# Antibody mutations at an arginine-rich site on a pterin diphosphokinase

The site on 2-amino-4-hydroxy-6-hydroxymethyldihydropteridine diphosphokinase, from the Terrabacteria group, posed a mixed chemical problem. An arginine-rich helix lay beside strand and loop segments offering exposed backbone, nonpolar side chains and occasional acids. A binder had to accommodate all of these on one surface. All structures and outcomes reported here were computed, not measured.

Target sequence: MTVAYLGLGSNLGRRDRNLSAARRRLRQRGARILRQSRVIETEPWGVLDQPRFLNQVVEVEWPGSPRTLLAAAKSVEREGGRKPTRRWGPRVIDVDILLFGNERISEPDLVIPHPRLAERQFVLDGLEELGAGDAIAPGPR

Starting antibody Fv: VH: QVQLVQSGAEVKKPGSSVKVSCKASGYTFTYYTINWVRQAPGQGLEWMGEIDFEEGEAYYNEKFKAKATITADKSTSTAYMELSSLRSEDTAVYYCARLNEFGFSRLDYWGQGTTVTVSS VL: DIQMTQSPSSLSASVGDRVTITCRASQDIANNLNWYQQKPGKAPKLLIYYADTLQSGVPSRFSGSGSGTDFTFTISSLQPEDIATYFCQQSDDDPFTFGGGTKVEIK

The two are predicted to dock like this:
């Protein structure tokens, strides 16, 4: 079991329930939700003429590898009804891997720590709230 | 100050309907939903459903989907719940409450309750 | 639906006593549990959210603990104004569900 941190976001439909459904669907795939950060409202990224997001960070225990967690995250997004949109468009649910233990991975479709980890205030505040603030050092490019 | 003010008590005959109102004030309505919770005499609390003021879209506990119709009027900041085909077991106090989705989900402010009595 | 089992259903205690109420969820809800106080003839009032976070303006004699499936609500020193029924409520999944309540009386 490895402790990982996921970023959750929703700006379409019942945003709070989309976050809770994502947590449930992660549990169904083998995650144990340890803690969650406060849910906050954030401005949309890119296209500002769209609904605001609800965001949170969740701390999970995961029994598999980072690659298997990525597969679970994408599966949760698909089950949540993520629709094809323009980049930065509305999302029923978005699930990002922020951290996976002390792993550092730089692969085309999997970068850990998350490449935008220090650029999003909800991520910074959420990781600090969950006791993972030490991971918010200025990272390698 | 956040306030939720509900309409007054109702006494109804079986087979009729009733519409309870919940007027919200003191906060930005588009950031929160209004939720309805029922309490039958001497019983616990049951969540019935919710509505947001922006989209006007209601969501229901499946148990109450055929009984309740939840609506909202954004211009008056008022939510409504209509109960149809009333029966004696619909006798209860009906509360509206604000769902705070910021931080951790919780019903942080409640209306005073509306007693609906269905007498045969 | 997530079932919330609360115990005891009622209790009597003296002023100054420590009161403990338990709540069990039918599945893991992490910390997504709230506690409400309902005084006779009044609406419920939020006391504690996210298992252990005290709502603003709530006296510090109230506390909560637990995670997963087992949760505890505590009044450290019972006061006369604490006569009420206390409810737990899970906020983890749709629909929200409440425990059956615990009626607290002063003997």
């Amino acid at each position: 079991m490895t402790v990982a941190y996921l970023g959750l976001g929703s700006n379409l439909g019942r945003r709070d329930r989309n976050l809770s459904a994502a947590r449930r669907r992660l549990r169904q795939r083998g995650a144990r939700i340890l803690r969650q950060s406060r849910v906050i409202e954030t401005e949309p990224w890119g296209v500002l003429d769209q609904p605001r997001f609800l965001n949170q960070v969740v701390e999970v225990e995961w029994p598999g590898s980072p690659r298997t967690l990525l597969a679970a995250a994408k599966s949760v997004e698909r089950e949540g009804g993520r629709k094809p949109t323009r980049r930065w468009g509305p999302r029923v649910i978005d699930v990002d891997i922020l951290l996976f233990g002390n792993e550092r991975i730089s692969e085309p479709d999997l970068v850990i720590p998350h490449p935008r980890l220090a650029e999003r205030q909800f991520v910074l505040d959420g990781l600090e709230e969950l006791g993972a603030g030490d991971a918010i050092a200025p990272g390698p490019r | 100050q956040v306030q939720l003010v509900q309409s007054g008590a109702e006494v109804k005959k079986p087979g009729s309907s009733v519409k309870v109102s919940c007027k919200a004030s003191g906060y930005t309505f588009t950031y929160y939903t209004i939720n309805w919770v029922r309490q039958a005499p001497g019983q616990g609390l049951e969540w019935m459903g919710e509505i947001d003021f922006e989209e006007g879209e209601a969501y229901y506990n499946e148990k109450f989907k055929a009984k309740a119709t939840i609506t909202a009027d954004k211009s008056t900041s008022t939510a409504y719940m209509e109960l149809s085909s009333l029966r004696s077991e619909d006798t209860a106090v009906y509360y509206c409450a604000r769902l705070n989705e910021f931080g951790f989900s919780r019903l942080d402010y409640w209306g005073q309750g509306t007693t609906v009595t269905v007498s045969s | 639906d997530i079932q919330m089992t609360q115990s005891p259903s009622s209790l009597s205690a003296s002023v100054g006593d420590r009161v403990t109420i338990t709540c069990r969820a039918s599945q893991d809800i992490a910390n997504n549990l709230n506690w409400y106080q309902q005084k006779p003839g009044k609406a419920p009032k939020l006391l504690i959210y996210y298992a252990d976070t005290l709502q603003s303006g709530v006296p510090s004699r109230f506390s909560g603990s637990g995670s997963g499936t087992d949760f505890t609500f505590t009044i450290s020193s019972l006061q006369p104004e604490d006569i009420a029924t206390y409810f737990c409520q899970q906020s983890d999944d749709d629909p929200f569900t409440f425990g059956g309540g615990t009626k607290v009386e002063i003997k």

HC and LC denote the binder's heavy and light variable domains, each numbered sequentially; residues without either prefix belong to the target.

In the starting model, HC Glu50 and LC Asp94 formed salt bridges with Arg14 and Arg17, LC Asp92 with Arg23 and Arg27, and LC Asp93 with Arg24. CDR-H3 lay along the stretch from Gln36 to Glu41 and also reached Asp16 and Leu54.

## 1. HC p.Ser105Gly

This CDR-H3 mutation was predicted to be roughly affinity-neutral. Serine had hydrogen-bonded to Asp16, whereas glycine made no stable contact. HC Gly103 also lost its backbone bond to Val39, and HC Phe104 left Ser37 and Arg38. New interactions, HC Tyr31 with Glu41 and HC Glu101 with Arg15, may have compensated. The starting design was retained.

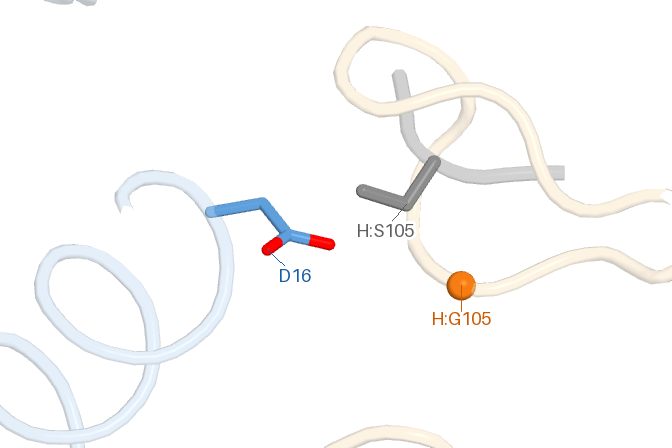
HC p.Ser105Gly near Asp16, with the old side chain in gray, the new in orange and target residues in blue. These views use one predicted model apiece and draw its polar contacts as dashes; some don't hold up in repeat predictions, and the text doesn't count them.

## 2. HC p.Tyr59Lys + HC p.Ser105Arg + LC p.Ser91Trp

For predicted binding, this combination was very harmful, and it was discarded. HC Tyr59 in CDR-H2 had rested against Arg14, HC Ser105 had bonded to Asp16, and LC Ser91 in CDR-L3 had grazed Arg23. The variant could not be placed reliably on the target. Added positive charge near arginines and the bulk of tryptophan were plausible causes, but no mutation was isolated.

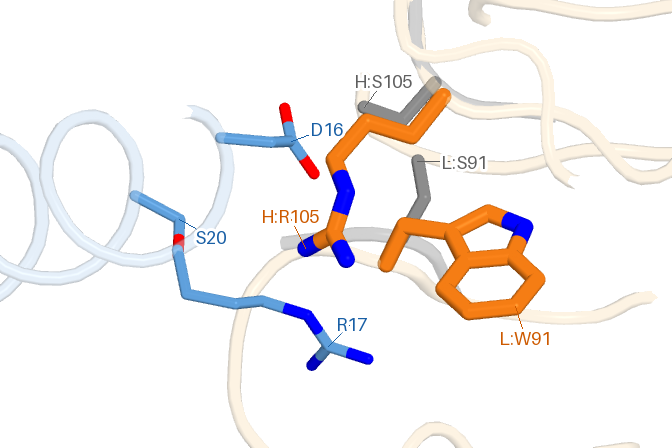
HC p.Ser105Arg + LC p.Ser91Trp near Asp16, Arg17 and Ser20, with the variant laid onto the earlier pose.

## 3. HC p.Phe104Glu

With this CDR-H3 mutation in place, the binder was expected to bind better, and it became the best design so far. Phenylalanine had covered Gln36, Ser37 and Arg38; glutamate only brushed Gln36, and the pose shifted. HC Gly103 exchanged its bond to Val39 for one to Gln36, HC Tyr31 replaced HC Phe102 against Glu41, and LC Asp28 gained a backbone hydrogen bond to Arg27. Glutamate formed no salt bridge, so the benefit may have come from repositioning or from a more negative binder facing a basic site.

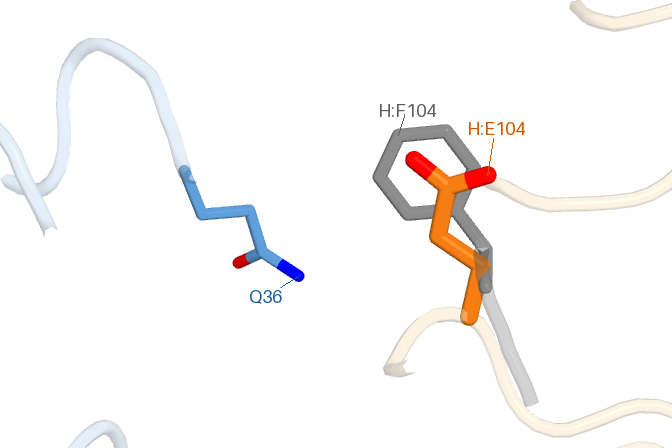
HC p.Phe104Glu near Gln36, with the old binder laid onto the new pose.

## 4. HC p.Phe102Leu

According to the model, this mutation increased binding, and it was carried forward. In the shifted pose, the CDR-H3 phenylalanine had made only marginal contact with Val39. Leucine nestled against Val39 and Leu54 and formed a backbone-to-backbone hydrogen bond with Val39. HC Tyr31 gained a hydrogen bond to Glu41, although HC Gly103 and HC Ser105 lost theirs to Gln36 and Asp16. The smaller, branched side chain probably fitted this nonpolar patch better than a ring.

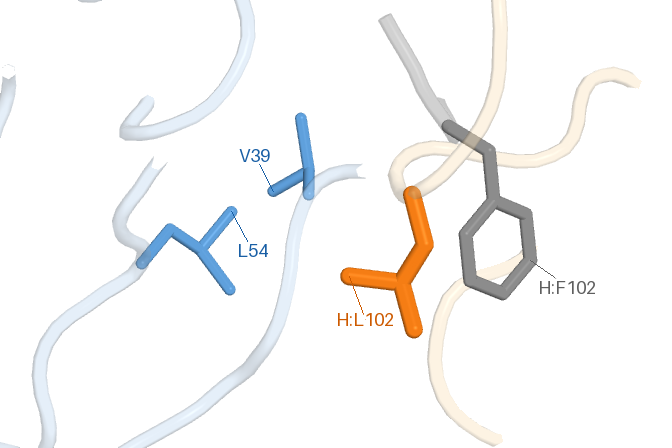
HC p.Phe102Leu beside Val39 and Leu54.

## 5. HC p.Glu50Leu + HC p.Glu104Tyr + LC p.Asp92Glu

These mutations were predicted to be strongly affinity-reducing and were not kept. HC Leu50 in CDR-H2 only skimmed Arg14 and Arg17, where glutamate had formed salt bridges. HC Tyr104 gained contact with Ser37 and Arg38 and a hydrogen bond to Glu129. LC Glu92 kept the bridge to Arg27 and added Arg23, but left Arg24. The pose shifted, separating LC Asp28 from Arg27. Removing the HC Glu50 charge was a likely cost, though it was not tested alone.

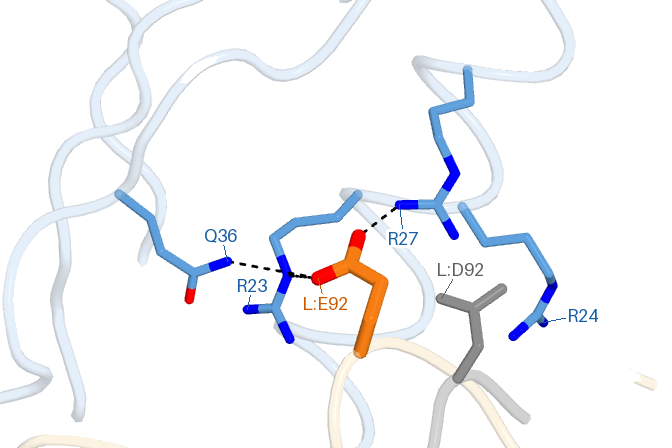
LC p.Asp92Glu with Arg23, Arg24, Arg27 and Gln36.

## 6. HC p.Tyr59Phe + HC p.Glu101Asp + HC p.Leu102Pro

For modelled binding, this set was highly detrimental and was dropped. HC Phe59 met Arg14 as tyrosine had. Shortening HC Glu101 in CDR-H3 removed its contact with Asp16, including a close approach of like charges. HC Pro102 still reached Leu54 but lost both the packing and the backbone bond with Val39, and HC Tyr31 lost its bond to Glu41. Proline lacks an amide hydrogen and restricts the backbone, which may have disturbed the loop, but its share of the loss was unresolved.

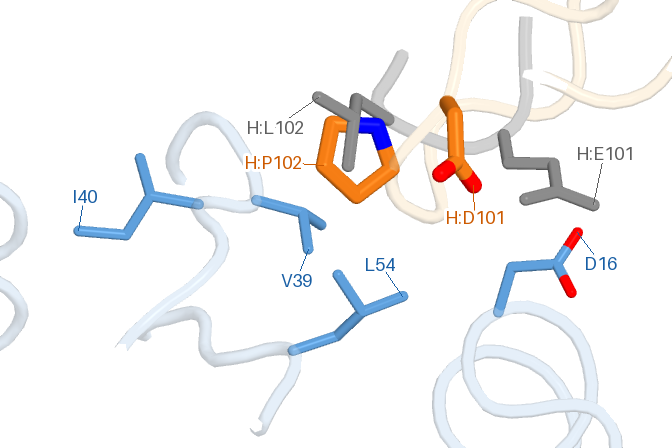
HC p.Leu102Pro + HC p.Glu101Asp with Asp16, Val39, Ile40 and Leu54.

## 7. HC p.Leu102Tyr + LC p.Ile29Val + LC p.Asp94Leu

With these mutations, the binder was expected to bind far worse, and the best design so far was unchanged. No dependable binding orientation emerged. Previously, HC Leu102 had fitted against Val39 and Leu54, LC Ile29 in CDR-L1 had lightly touched Arg27, and LC Asp94 in CDR-L3 had bridged Arg14 and Arg17. Either restoring a ring at HC 102 or removing the carboxylate at LC 94 could have contributed.

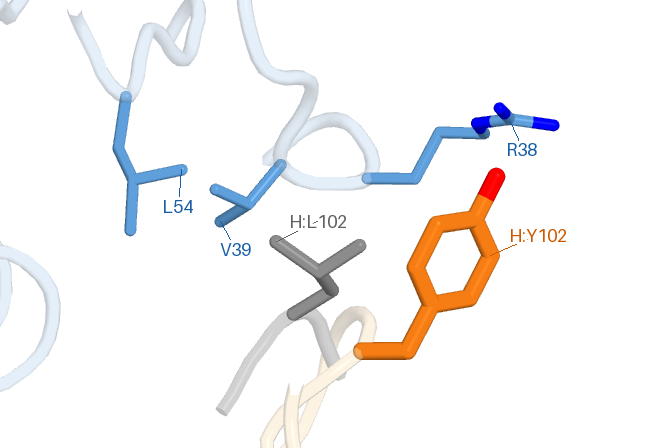
HC p.Leu102Tyr near Arg38, Val39 and Leu54, with the variant laid onto the earlier pose.

## 8. LC p.Asp93Tyr

The model indicated that this CDR-L3 mutation sharply decreased binding, and it was set aside. Aspartate had lain against Arg24 and formed a salt bridge with it; tyrosine found no lasting partner. The pose shifted, and contacts with Arg27, Glu41 and Leu54 were lost elsewhere. The charge pair therefore seemed to help position the whole binder.

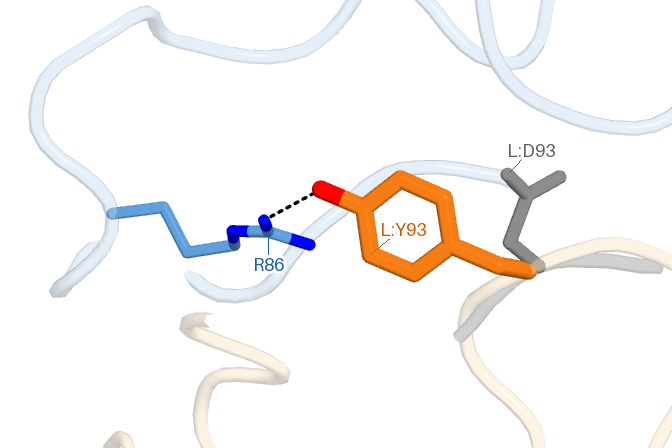
LC p.Asp93Tyr and Arg86, with the old binder laid onto the new pose.

## 9. LC p.Asp94Tyr

This mutation was predicted to be severely affinity-reducing and was not adopted. Tyrosine lay against Arg14 and Arg17, but the salt bridges were gone and the binder took a different pose. Aromatic rings can interact favorably with arginine, yet here a ring apparently could not replace a carboxylate shared between neighboring positive charges.

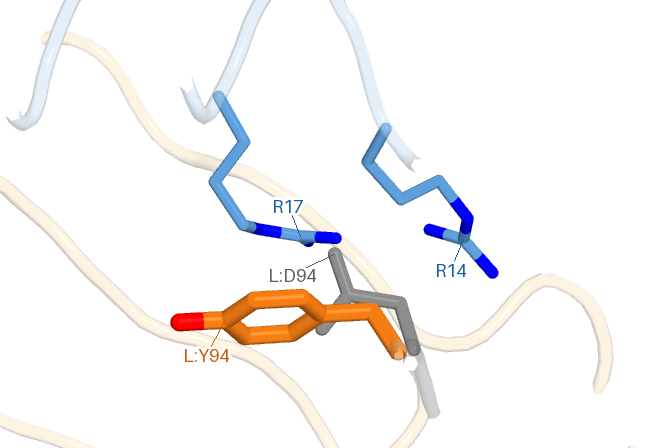
LC p.Asp94Tyr beside Arg14 and Arg17, with the old binder laid onto the new pose.

## 10. HC p.Phe29Ser + HC p.Asn100Glu + HC p.Glu104Phe

For predicted binding, this combination was beneficial, and it became the best design so far. The restored HC Phe104 again covered Gln36, Ser37 and Arg38. HC Gly103 recovered its backbone bond to Val39, HC Leu102 gained Ile40, and the hydrogen bond from LC Tyr50 moved to the Gln36 backbone.

Neither HC 29 in CDR-H1 nor HC 100 in CDR-H3 held a steady target contact before or after. HC Glu100 may have preserved the negative charge given up at HC 104, which would fit trial 3. The gain could not be assigned to any one mutation.

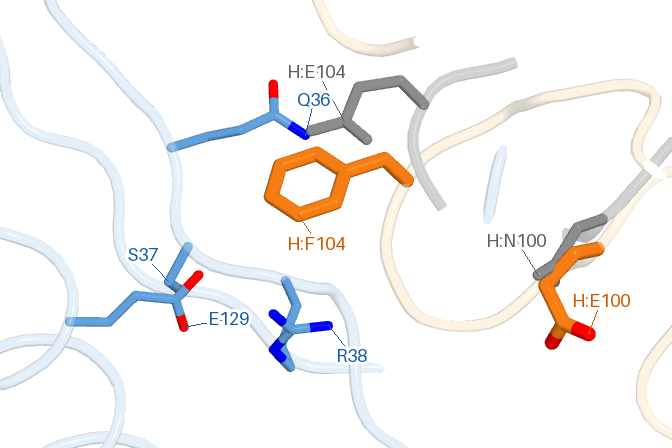
HC p.Glu104Phe + HC p.Asn100Glu with Gln36, Ser37, Arg38 and Glu129.

## 11. HC p.Leu102Phe

With this reversion, the binder was expected to bind worse, so leucine was retained. Leucine had contacted Ile40 and Leu54, whereas phenylalanine lay against Val39 instead, and HC Tyr31 lost its hydrogen bond to Glu41. Together with trial 4, this supported a preference for the compact aliphatic side chain, whether HC 104 was glutamate or phenylalanine.

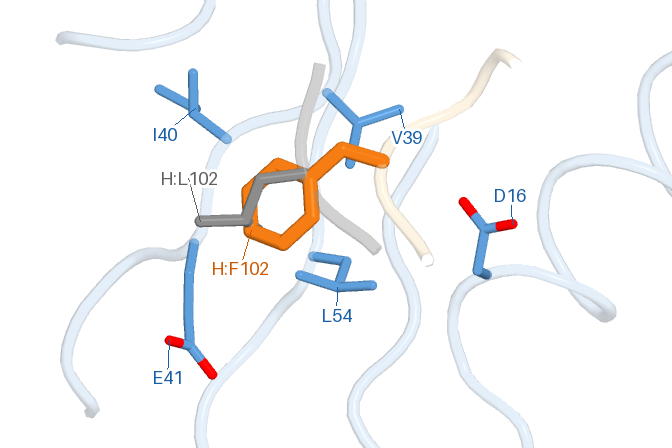
HC p.Leu102Phe with Asp16, Val39, Ile40, Glu41 and Leu54.

## 12. LC p.Asp92Tyr

According to the model, this CDR-L3 mutation greatly decreased binding, and it was discarded. Aspartate had provided a salt bridge to Arg27 and a backbone hydrogen bond to Arg24. The tyrosine variant had no reliable placement, leaving its contacts unknown. Lost charge, added bulk or both could have been responsible.

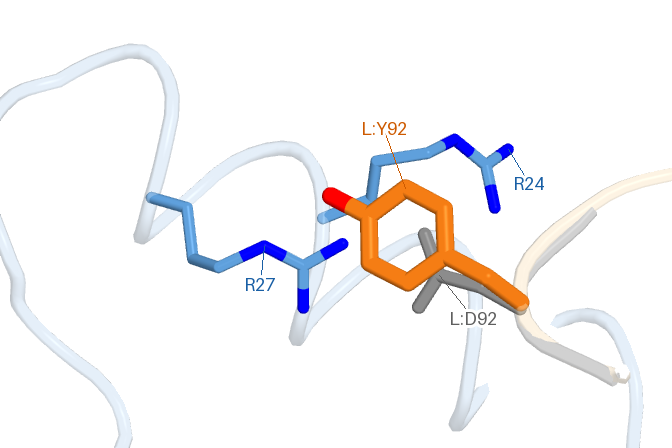
LC p.Asp92Tyr near Arg24 and Arg27, with the variant laid onto the earlier pose.

## 13. LC p.Asp94Tyr

In the updated background, this mutation was again predicted to be strongly affinity-reducing and was not kept. Tyrosine touched Arg17 but gave up the salt bridges to Arg14 and Arg17. LC Asp28 switched from Arg27 to Arg32, LC Ala30 left Arg27, and LC Asp92 lost its bond to Arg24. New contacts, HC Tyr59 with Arg17 and LC Asn32 with Gln36, evidently did not compensate.

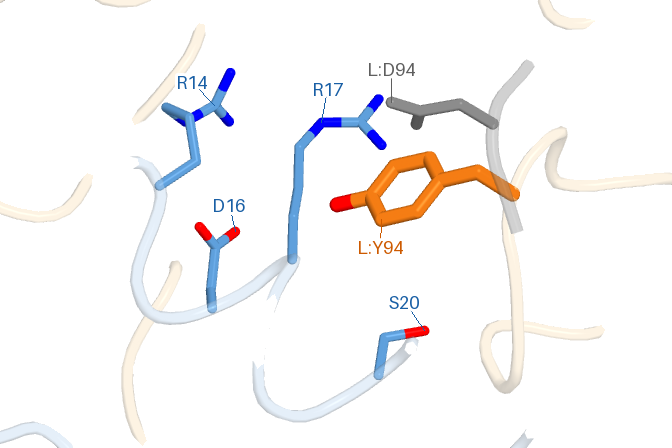
LC p.Asp94Tyr with Arg14, Asp16, Arg17 and Ser20.

## 14. HC p.Tyr31Arg

For computed binding, this CDR-H1 mutation was beneficial, and it was carried forward. Tyrosine had rested against Glu41 and hydrogen-bonded to it, whereas arginine made only slight contact. Longer-range attraction to Glu41 was possible, but no salt bridge appeared, and the contacts did not explain the gain.

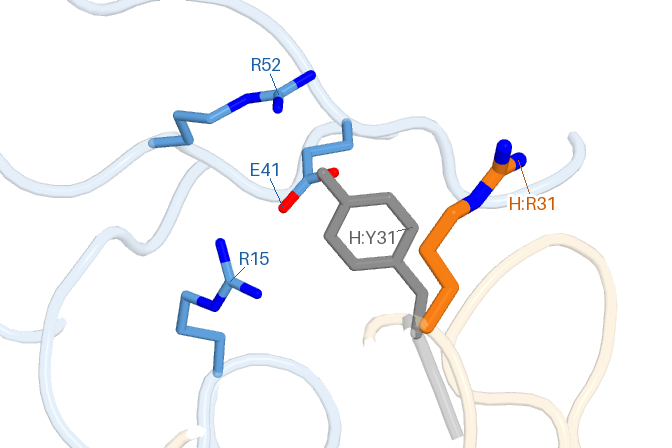
HC p.Tyr31Arg with Arg15, Glu41 and Arg52.

## The resulting design

The best design overall came from trial 14 and carried HC p.Phe29Ser + HC p.Tyr31Arg + HC p.Asn100Glu + HC p.Phe102Leu, with the LC unchanged. It was predicted to bind far better than the start, and its interface was modelled with confidence.

Final sequence: VH: QVQLVQSGAEVKKPGSSVKVSCKASGYTSTRYTINWVRQAPGQGLEWMGEIDFEEGEAYYNEKFKAKATITADKSTSTAYMELSSLRSEDTAVYYCARLEELGFSRLDYWGQGTTVTVSS VL: DIQMTQSPSSLSASVGDRVTITCRASQDIANNLNWYQQKPGKAPKLLIYYADTLQSGVPSRFSGSGSGTDFTFTISSLQPEDIATYFCQQSDDDPFTFGGGTKVEIK

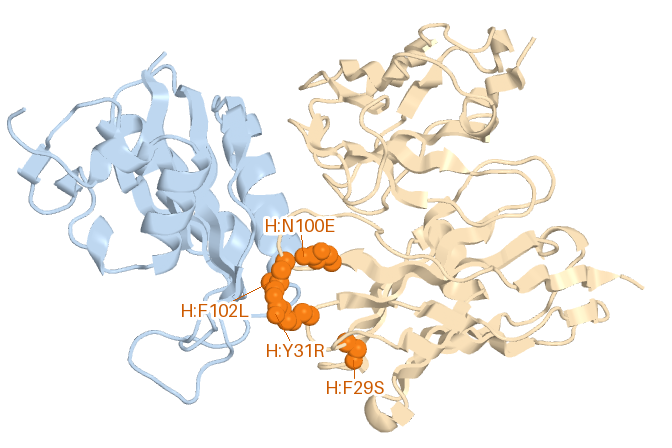
The final complex, with the target in pale blue, the binder in pale orange and side chains differing from the start as orange spheres.

## What the predictions favored

The predictions favored carboxylates facing the arginines: LC Asp92 at Arg27, LC Asp93 at Arg24, and LC Asp94 with HC Glu50 at Arg14 and Arg17. Single mutations supported each of these aspartates, whereas HC Glu50 was changed only in combination. LC Asp28 and LC Asp52 added bridges to Arg27 and Arg35 but were not varied.

In CDR-H3, leucine was preferred at HC 102, near Ile40, and HC Gly103 paired with the Val39 backbone. HC Phe104 covered Gln36 to Arg38, although glutamate had done better in the starting background. The HC Ser105 hydrogen bond appeared dispensable, and arginine was favored over tyrosine at HC 31, near Glu41.

The clearest changes to avoid were tyrosine in place of a CDR-L3 aspartate and phenylalanine in place of HC Leu102. Proline or tyrosine at HC 102, and positive charge at HC 59 or HC 105, were also suspect, but only on the evidence of combined mutations.